# Helical minibinder contacts with a Chloroflexota FHA domain protein

The site on this target, an FHA domain-containing protein from unclassified Chloroflexota, posed a problem of mixed chemistry. A short strand and neighbouring loops placed nonpolar side chains beside acidic ones and exposed backbone. A helical binder had to cover the greasy parts while leaving the polar groups with partners or access to water.

Target sequence: MTDKGAGVICPSCGIENLPGTLFCVQCGTYLPSGGPLRTESFPEQERVPARPWRSEEGAEREKALSIDLEIVNTGREMTLALDSEILLGRLDAAHGIFPEVDLAADGGLEHGISRRHARVYMREGHCFIEDLDSTNGTFLNAERLTPYLPYRFNDGDTLSLGTMQLKIHVHTVD

Starting binder, 66 residues: SSPVTENRVLLMRKIFEAMRVALQAGEYELYFLVQEVAREKMERYAGDREAMRRIERLYEEILGGQ

Computed backbone of the complex, before any changes:
């Protein structure tokens, strides 16, 4: 039996909140680590086997990496930190799928992008991309990626999700 | 504010709006599912204090009367 844990004591007002509570019911203070998982399983957790990258040793000493993505067909740009896994795909709220890079408004469906298409993360100072068994494939510099295998990528590489091209720039956040 | 912070706040807005819609529709299993997504994202963003301040205000704006 997993430890459900005691409730979470609000640091601002001192009342106990149920495990899993995001904001204190009394004062609205954010409660980080609101306790163990609820008894209901989330499909996303069951279908996403990898944990966000983190170094168990010296994590605070490792330089943070960020990426800039340019969606070539629309010119839209976004900046994302690689302090955790980044999901690329199409948002589907009805199934709890909320990608950090949501390409639905950029013509993602027309370009053949899956809801959970690919993930990007940092491990040991290197950037990796993995295809998540997407319907139309993930391509790095025109090479089709084998699903679930990590491929290292570098600053300036070109990524394609289905037919949508993304330009990638990697930089260190000092 | 940084572009990283803006993107985090934008994503959390989408998540909280989905929670509101689920709650209004009486879809409590979906509400719980999306709430767990919110928790996971906020744990990832906890070190971004500007983002967390804005996310907390978003929560009140979107879900504060629930």
């Amino acid at each position: 039996m997993t430890d459900k844990g005691a409730g979470v004591i609000c640091p601002s007002c001192g009342i106990e909140n149920l495990p899993g509570t995001l904001f204190c019911v009394q004062c609205g203070t954010y409660l980080p680590s609101g306790g163990p998982l609820r008894t209901e399983s989330f499909p996303e957790q069951e279908r996403v086997p990898a944990r966000p990258w983190r170094s168990e040793e010296g994590a605070e000493r490792e330089k943070a990496l960020s990426i800039d993505l340019e969606i070539v067909n629309t010119g839209r740009e976004m900046t994302l930190a690689l302090d955790s896994e980044i999901l690329l795909g199409r948002l589907d709220a009805a199934h709890g799928i909320f990608p950090e890079v949501d390409l639905a408004a950029d013509g993602g469906l027309e370009h053949g992008i899956s809801r959970r298409h690919a993930r990007v993360y940092m491990r040991e100072g290197h950037c990796f991309i993995e295809d998540l068994d997407s319907t139309n494939g993930t391509f790095l510099n025109a090479e089709r990626l084998t699903p679930y295998l990590p491929y290292r990528f570098n600053d300036g590489d070109t990524l394609s999700l289905g037919t949508m091209q993304l330009k990638i720039h990697v930089h260190t956040v000092d | 504010s940084s572009p990283v912070t803006e993107n985090r706040v934008l994503l959390m807005r989408k998540i909280f709006e989905a929670m509101r819609v689920a709650l209004q529709a009486g879809e409590y299993e979906l509400y719980f599912l999306v709430q767990e997504v919110a928790r996971e994202k906020m744990e990832r963003y906890a070190g971004d204090r500007e983002a967390m301040r804005r996310i907390e205000r978003l929560y009140e704006e979107i879900l504060g009367g629930q």

All structures and outcomes here were computational predictions, and none came from an experiment.

At the start, binder helix 1 ran from the target strand at T79 and L80 to the loop around F98. Helix 2 lay along that loop and, with helix 3, also reached a second patch at target L22, F23 and Y30. Each step introduced one or more mutations into the template, the best design up to that point, and was compared with it. Mutations always refer to the binder.

## Helices 3 and 1

The first step, E56->K, was predicted to destabilize the complex greatly. In helix 3, E56 had rested against target F23 and Y30, whereas the lysine variant could not be placed on the target with confidence. Reversing the charge may have upset the local electrostatics, but E56 had no salt bridge to the target that would explain the loss. The template was unchanged.

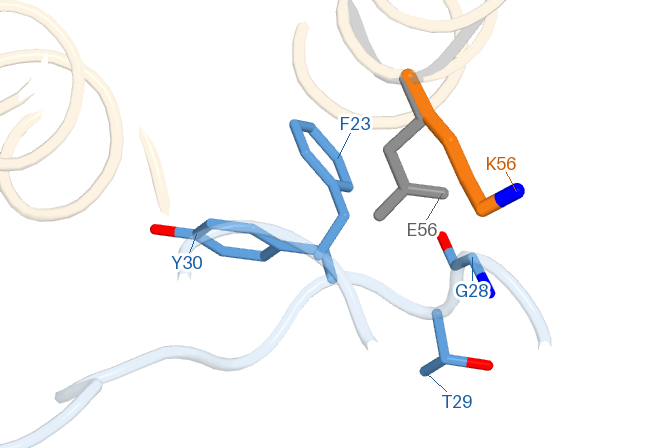
E56->K overlaid on the template pose near target F23, G28, T29 and Y30, with the old side chain gray, the new one orange and target residues blue. Only one of the repeated predictions is pictured each time, with dashes for its possible hydrogen bonds; the text counts only contacts that most of the models share.

With V21->A, predicted affinity was much higher, and this variant became the template. Neither residue at this helix 1 position made a lasting contact with the target, so the interface offered no direct explanation. Alanine favors helices more than the β-branched valine does, and it may have helped the binder hold its shape.

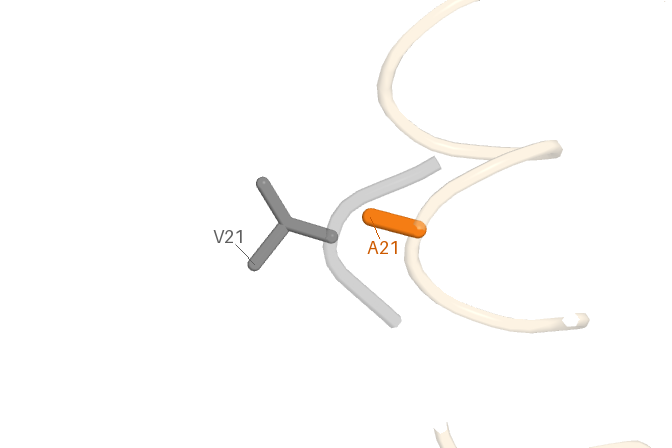
V21->A, with no target residue near enough to be shown.

I15->V left predicted binding essentially unchanged and was not adopted. The helix 1 side chain still met target F98 despite being one carbon shorter. Binder K41 also came against that ring, while binder E56 and Y59 lost touch with target F23. Either branched hydrophobic residue seemed adequate here.

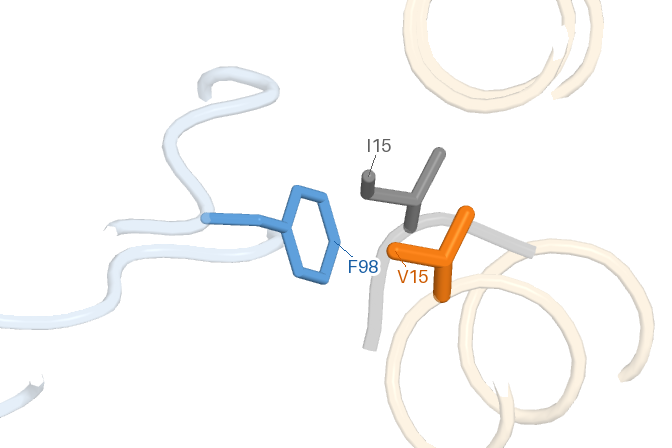
I15->V beside target F98.

V4->R was predicted to weaken binding. Near the start of helix 1, valine had covered target T79, L80 and A81, of which arginine reached only A81. A long, charged side chain was probably a poor substitute for a compact one on this strand. A new hydrogen bond from binder R8 to target S84 and a contact between binder V37 and target G96 did not compensate, and V4 stayed.

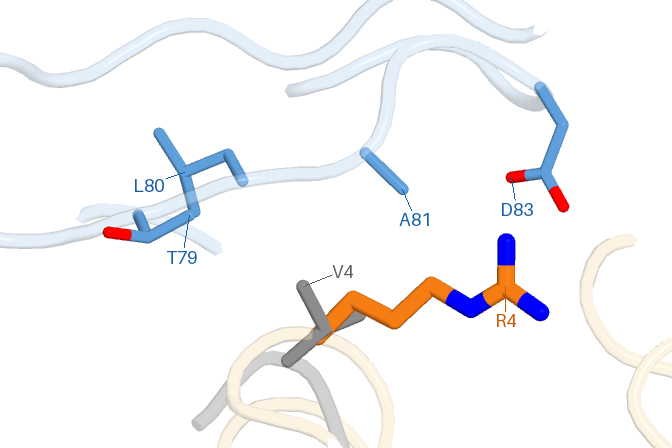
V4->R near target T79, L80, A81 and D83.

## Target E100 and the F23 patch

The predicted effect of K41->Y was strongly negative. From helix 2, lysine had donated a hydrogen bond to the backbone of target F98 while lying against E100 and forming a salt bridge with it. The tyrosine variant had no reliable pose and was dropped. Its hydroxyl could in principle donate a hydrogen bond, but the rigid, neutral ring could not reproduce the ion pair.

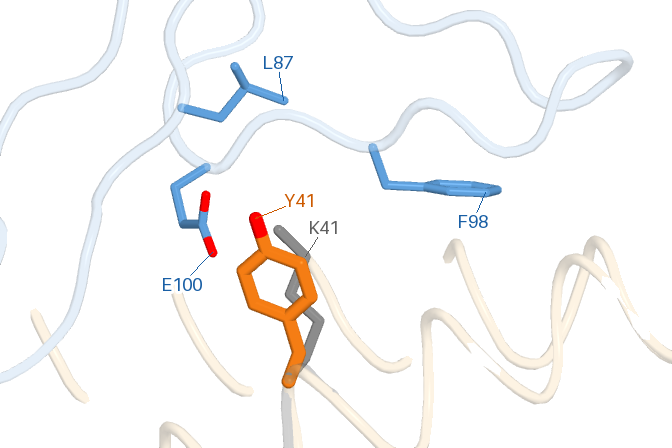
K41->Y overlaid on the template pose near target L87, F98 and E100.

M42->L, one residue along, made little difference to predicted affinity. Leucine kept methionine's contacts with target F23 and Y30 and added L22. In helix 3, binder M52 and I55 also reached target F23, and E56 reached G28. The broader coverage of this patch brought no evident benefit, so methionine was retained.

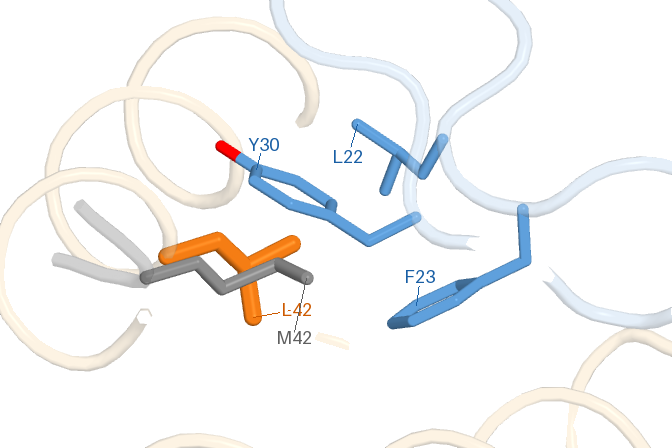
M42->L beside target L22, F23 and Y30.

K41->M was predicted to weaken binding severely, and it too left the binder's placement uncertain. Methionine resembles lysine in shape and flexibility but lacks the ammonium group. Taken with the tyrosine result, this suggested that position 41 depended on a charged donor for target E100 and the F98 backbone. Lysine remained in the template.

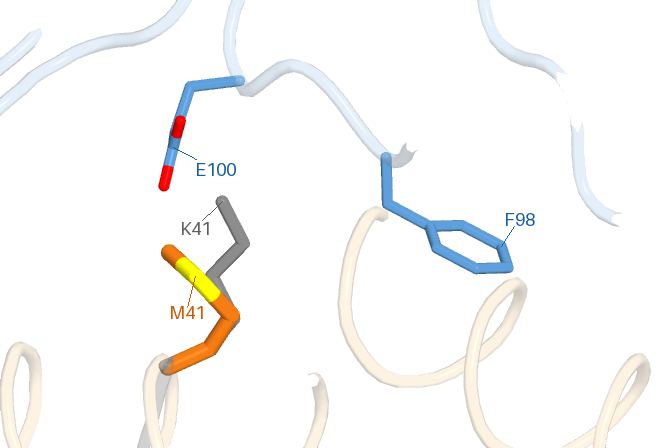
K41->M overlaid on the template pose near target F98 and E100.

For E29->R/F32->L/E56->R, predicted affinity was far lower, and the set was discarded. Helix 2 positions 29 and 32 had no persistent target contact before or after. R56 kept the contact with target F23, added one with G28 and hydrogen bonded to the G28 backbone, while binder R39 gained bonds to the backbone of target T21 and L31. These gains did not explain the decline. Two charge reversals and the loss of an aromatic ring may have affected the binder itself, but their effects could not be separated.

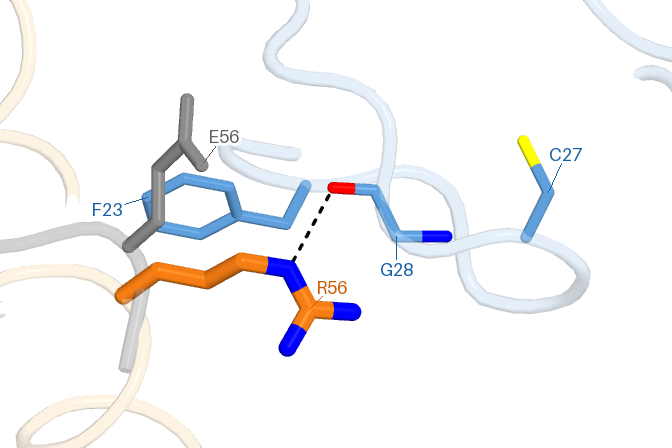
E56->R near target F23, C27 and G28.

L11->R/R44->N/Y59->N was predicted to destabilize the complex substantially. In helix 1, L11 had spanned target F98, P99 and E100, whereas arginine met only E100 and hydrogen bonded to its backbone. N44 still touched target S84. N59 retained target F23 but not L22, and binder E56 slipped off F23. Losing the nonpolar cover over F98 and P99 was a plausible cause, though no mutation was tested alone. None was carried forward.

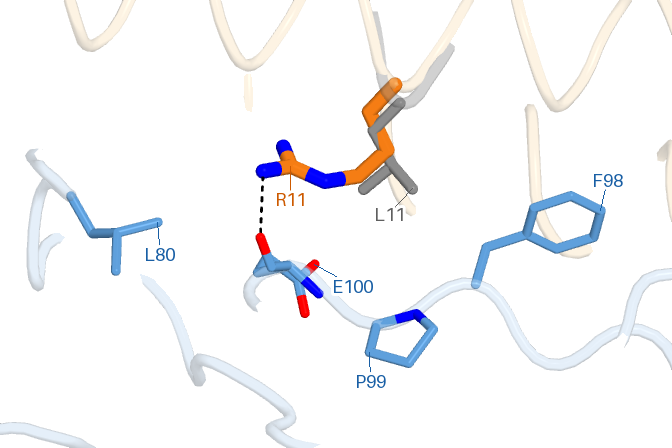
L11->R near target L80, F98, P99 and E100.

Y45->P also had a large negative predicted effect and was rejected. The helix 2 tyrosine had hydrogen bonded to target E100, and no dependable pose emerged without it. Proline lacks both the hydroxyl and a backbone NH, so it may have distorted the helix close to K41 and R44 as well as removing that bond.

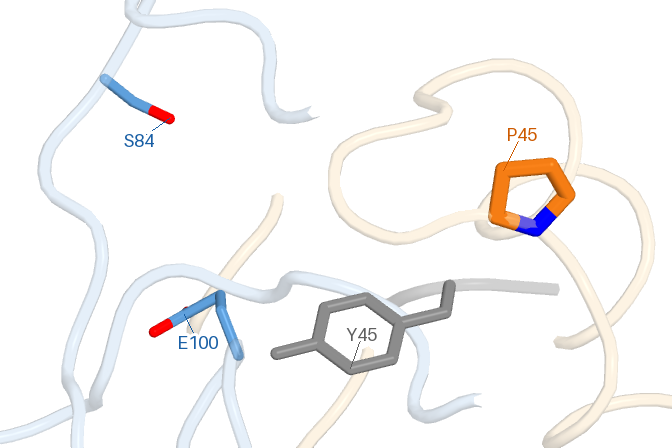
Y45->P near target S84 and E100.

## Target A93, A94 and the second patch

A22->F was predicted to strengthen binding, giving a new template. Alanine at this helix 1 position had made no consistent contact, but phenylalanine reached target A93 and A94. The ring presumably helped by covering their small nonpolar side chains. Elsewhere, binder V37 met target G96, R39 met G35, and R44 hydrogen bonded to the E85 backbone. The bond from binder Y45 to target E100 disappeared, which suggested that the earlier proline had cost more than that bond alone.

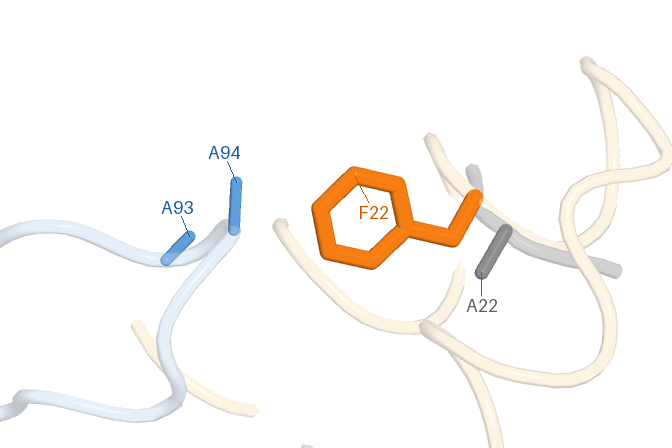
A22->F beside target A93 and A94.

E56->F was roughly neutral for predicted binding and was not kept. Glutamate had lain against target F23 and Y30, but phenylalanine settled on neither ring, and binder R39 lost target G35. Position 56 therefore seemed to need neither its acid nor those contacts. The earlier lysine result may instead have reflected the addition of positive charge.

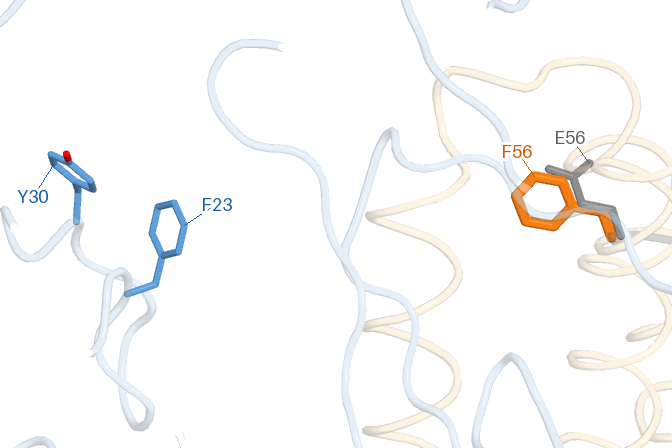
E56->F near target F23 and Y30.

Predicted affinity also held about level with R39->L. The helix 2 arginine had hydrogen bonded to the backbone of target G20 and touched L22 and G35, while leucine found no regular partner. The binder shifted, taking its M42 off target F23 and Y30 and its M52 off Y30. That so much could be lost at no clear cost implied that the second patch contributed little. R39 was left in place.

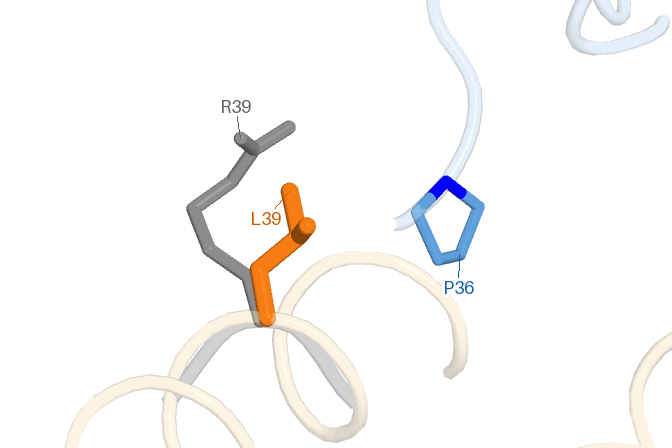
R39->L near target P36, with the previous binder overlaid on the new pose.

L30->K/E43->R/Y59->K was predicted to stabilize the complex, and all three mutations entered the template. In helix 2, K30 preserved leucine's contact with target A94, probably through its methylene groups. E43 had only grazed target Y30 and Y59 had rested on F23, and neither replacement engaged the target. As the pose moved, binder Y45 regained its bond to target E100, while binder K14 lost target L91, Q35 lost L22, and R39 lost its bond to G20. Added positive charge may have suited the acidic target, but no single mutation could be credited.

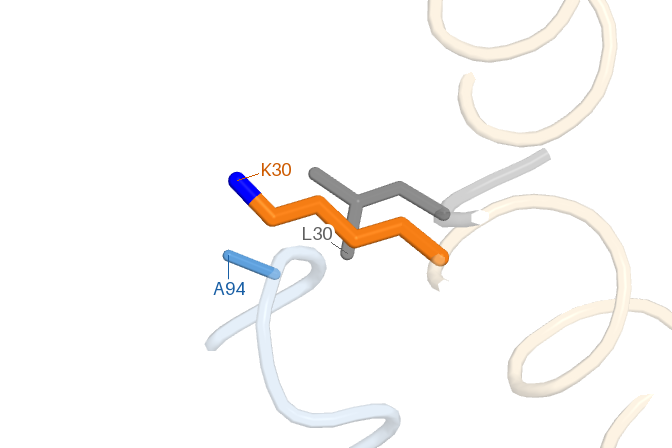
L30->K beside target A94.

## The strand and the loop around target F98

V4->N/L11->Y/F22->K was predicted to weaken binding sharply, and the variant, which had no trustworthy pose, was set aside. The three original residues had covered the target's T79–A81 strand, F98–E100 stretch and A93–A94 pair, respectively. Each replacement was more polar, and tyrosine was also bulkier than leucine. Helix 1 probably lost hydrophobic support along its length, although the share of each mutation was unknown.

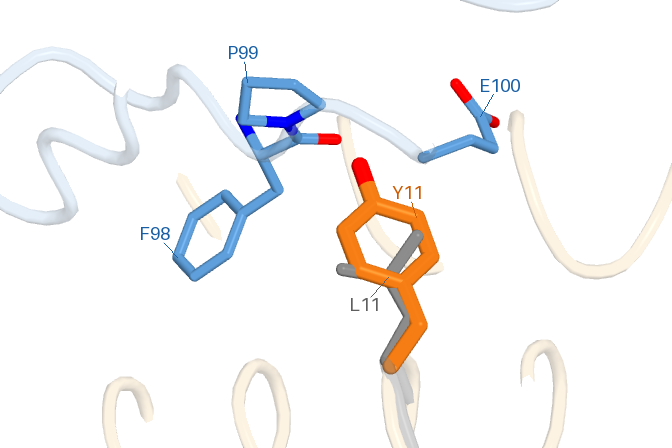
L11->Y overlaid on the template pose near target F98, P99 and E100.

With K30->G, predicted affinity was much lower. Glycine could not maintain lysine's contact with target A94, and in the shifted pose binder F22 lost A94 too, although binder K14 recovered target L91. Leucine and lysine had both supplied a carbon chain here and both favor helices, so glycine probably cost packing and helix stability together. K30 was retained.

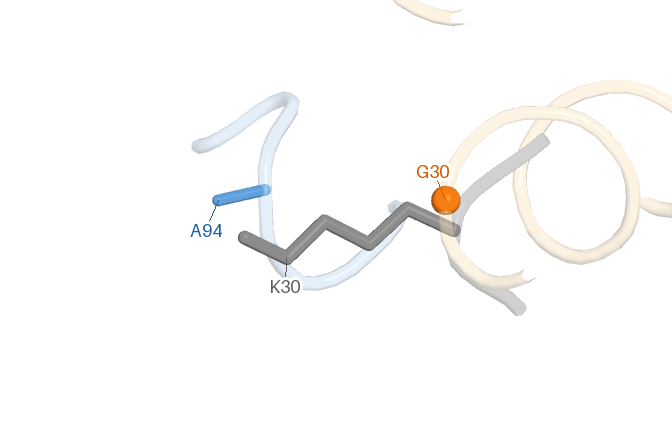
K30->G near target A94.

The predicted effect of F22->A/E36->R/E56->R was heavily negative, and the template stood. Returning to alanine removed the contacts with target A93 and A94, while positions 36 and 56 stayed clear of the target in both designs. Binder R44 traded target S84 for a salt bridge with E85, and K41 came against F98. Losing the ring probably contributed, given its earlier benefit. However, this was also the third unfavorable variant with a basic residue at 56, and the causes remained entangled.

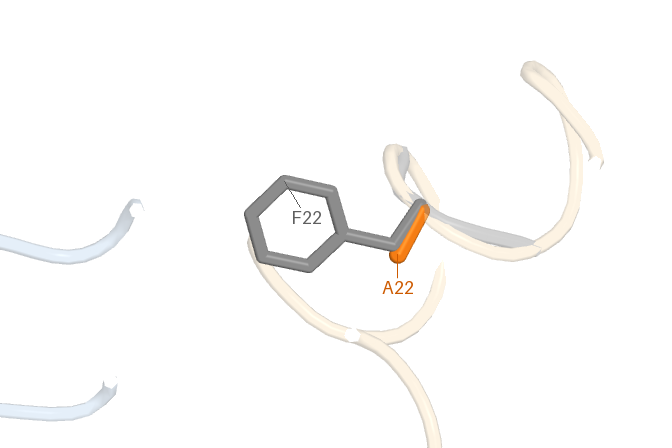
F22->A, with the previous binder overlaid on the new pose and no target residue within drawing range.

V4->I produced no appreciable change in predicted binding, so valine was kept. The pose shifted, but isoleucine covered the same target residues, T79, L80 and A81. Set against the arginine result, this suggested that the strand suited a branched nonpolar side chain and could accommodate one more carbon.

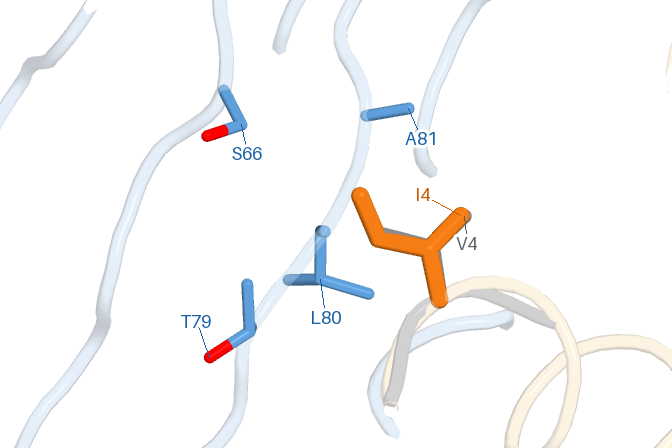
V4->I near target S66, T79, L80 and A81, with the previous binder overlaid on the new pose.

V34->K was predicted to destabilize the complex markedly and was not adopted. Valine in helix 2 had sat against target F98, whereas the lysine variant could not be positioned reliably. Binder L11, I15, A18 and V37 surrounded the same ring, so the mutation probably forced a long, charged group into a tight hydrophobic cluster.

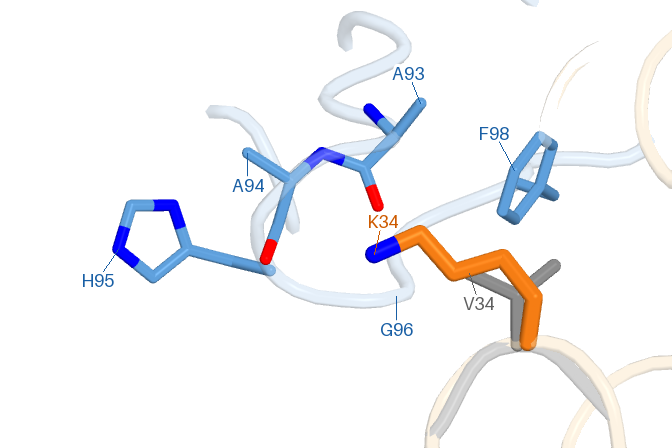
V34->K overlaid on the template pose near target A93, A94, H95, G96 and F98.

## The interface as a whole

The best design carried V21->A/A22->F/L30->K/E43->R/Y59->K. Its interface was modelled with confidence, and its predicted affinity was much higher than that of the starting binder.

Final binder: SSPVTENRVLLMRKIFEAMRAFLQAGEYEKYFLVQEVAREKMRRYAGDREAMRRIERLKEEILGGQ

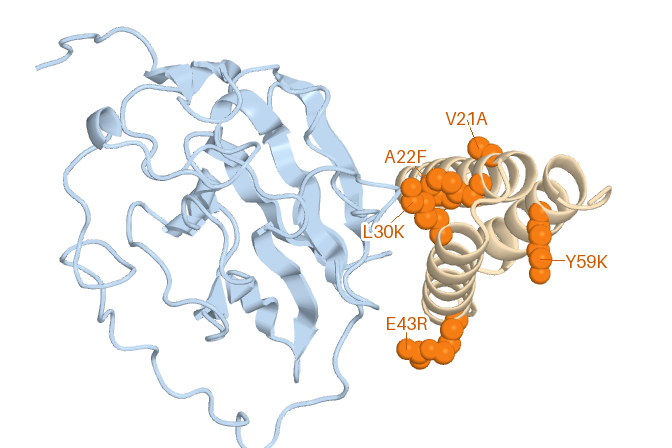
The final complex, with the target pale blue, the binder pale orange and side chains that differ from the start shown as orange spheres.

The predictions favored a hydrophobic cluster around target F98, supplied by binder L11, I15, A18, V34 and V37, with valine tolerated at 15. Beside it, they favored lysine at 41, bridging the F98 backbone and E100, while binder Y45 offered E100 a further hydrogen bond. The target strand suited valine or isoleucine at 4. Nearby, binder N7 bonded to the T79 backbone and R8 paired with D83, though neither was varied. At the other end, the predictions favored phenylalanine at 22 over target A93 and A94, a side chain at 30 long enough to reach A94, and alanine at 21, away from the interface.

They disfavored charged residues at 4 and 34, neutral replacements for K41, glycine at 30, proline at 45 and lysine at 56. Polar replacements at 11 and arginine at 56 were also suspect, but appeared only in combinations. Extra contacts with target L22, F23 and Y30 brought no predicted gain, and the final interface did without that patch.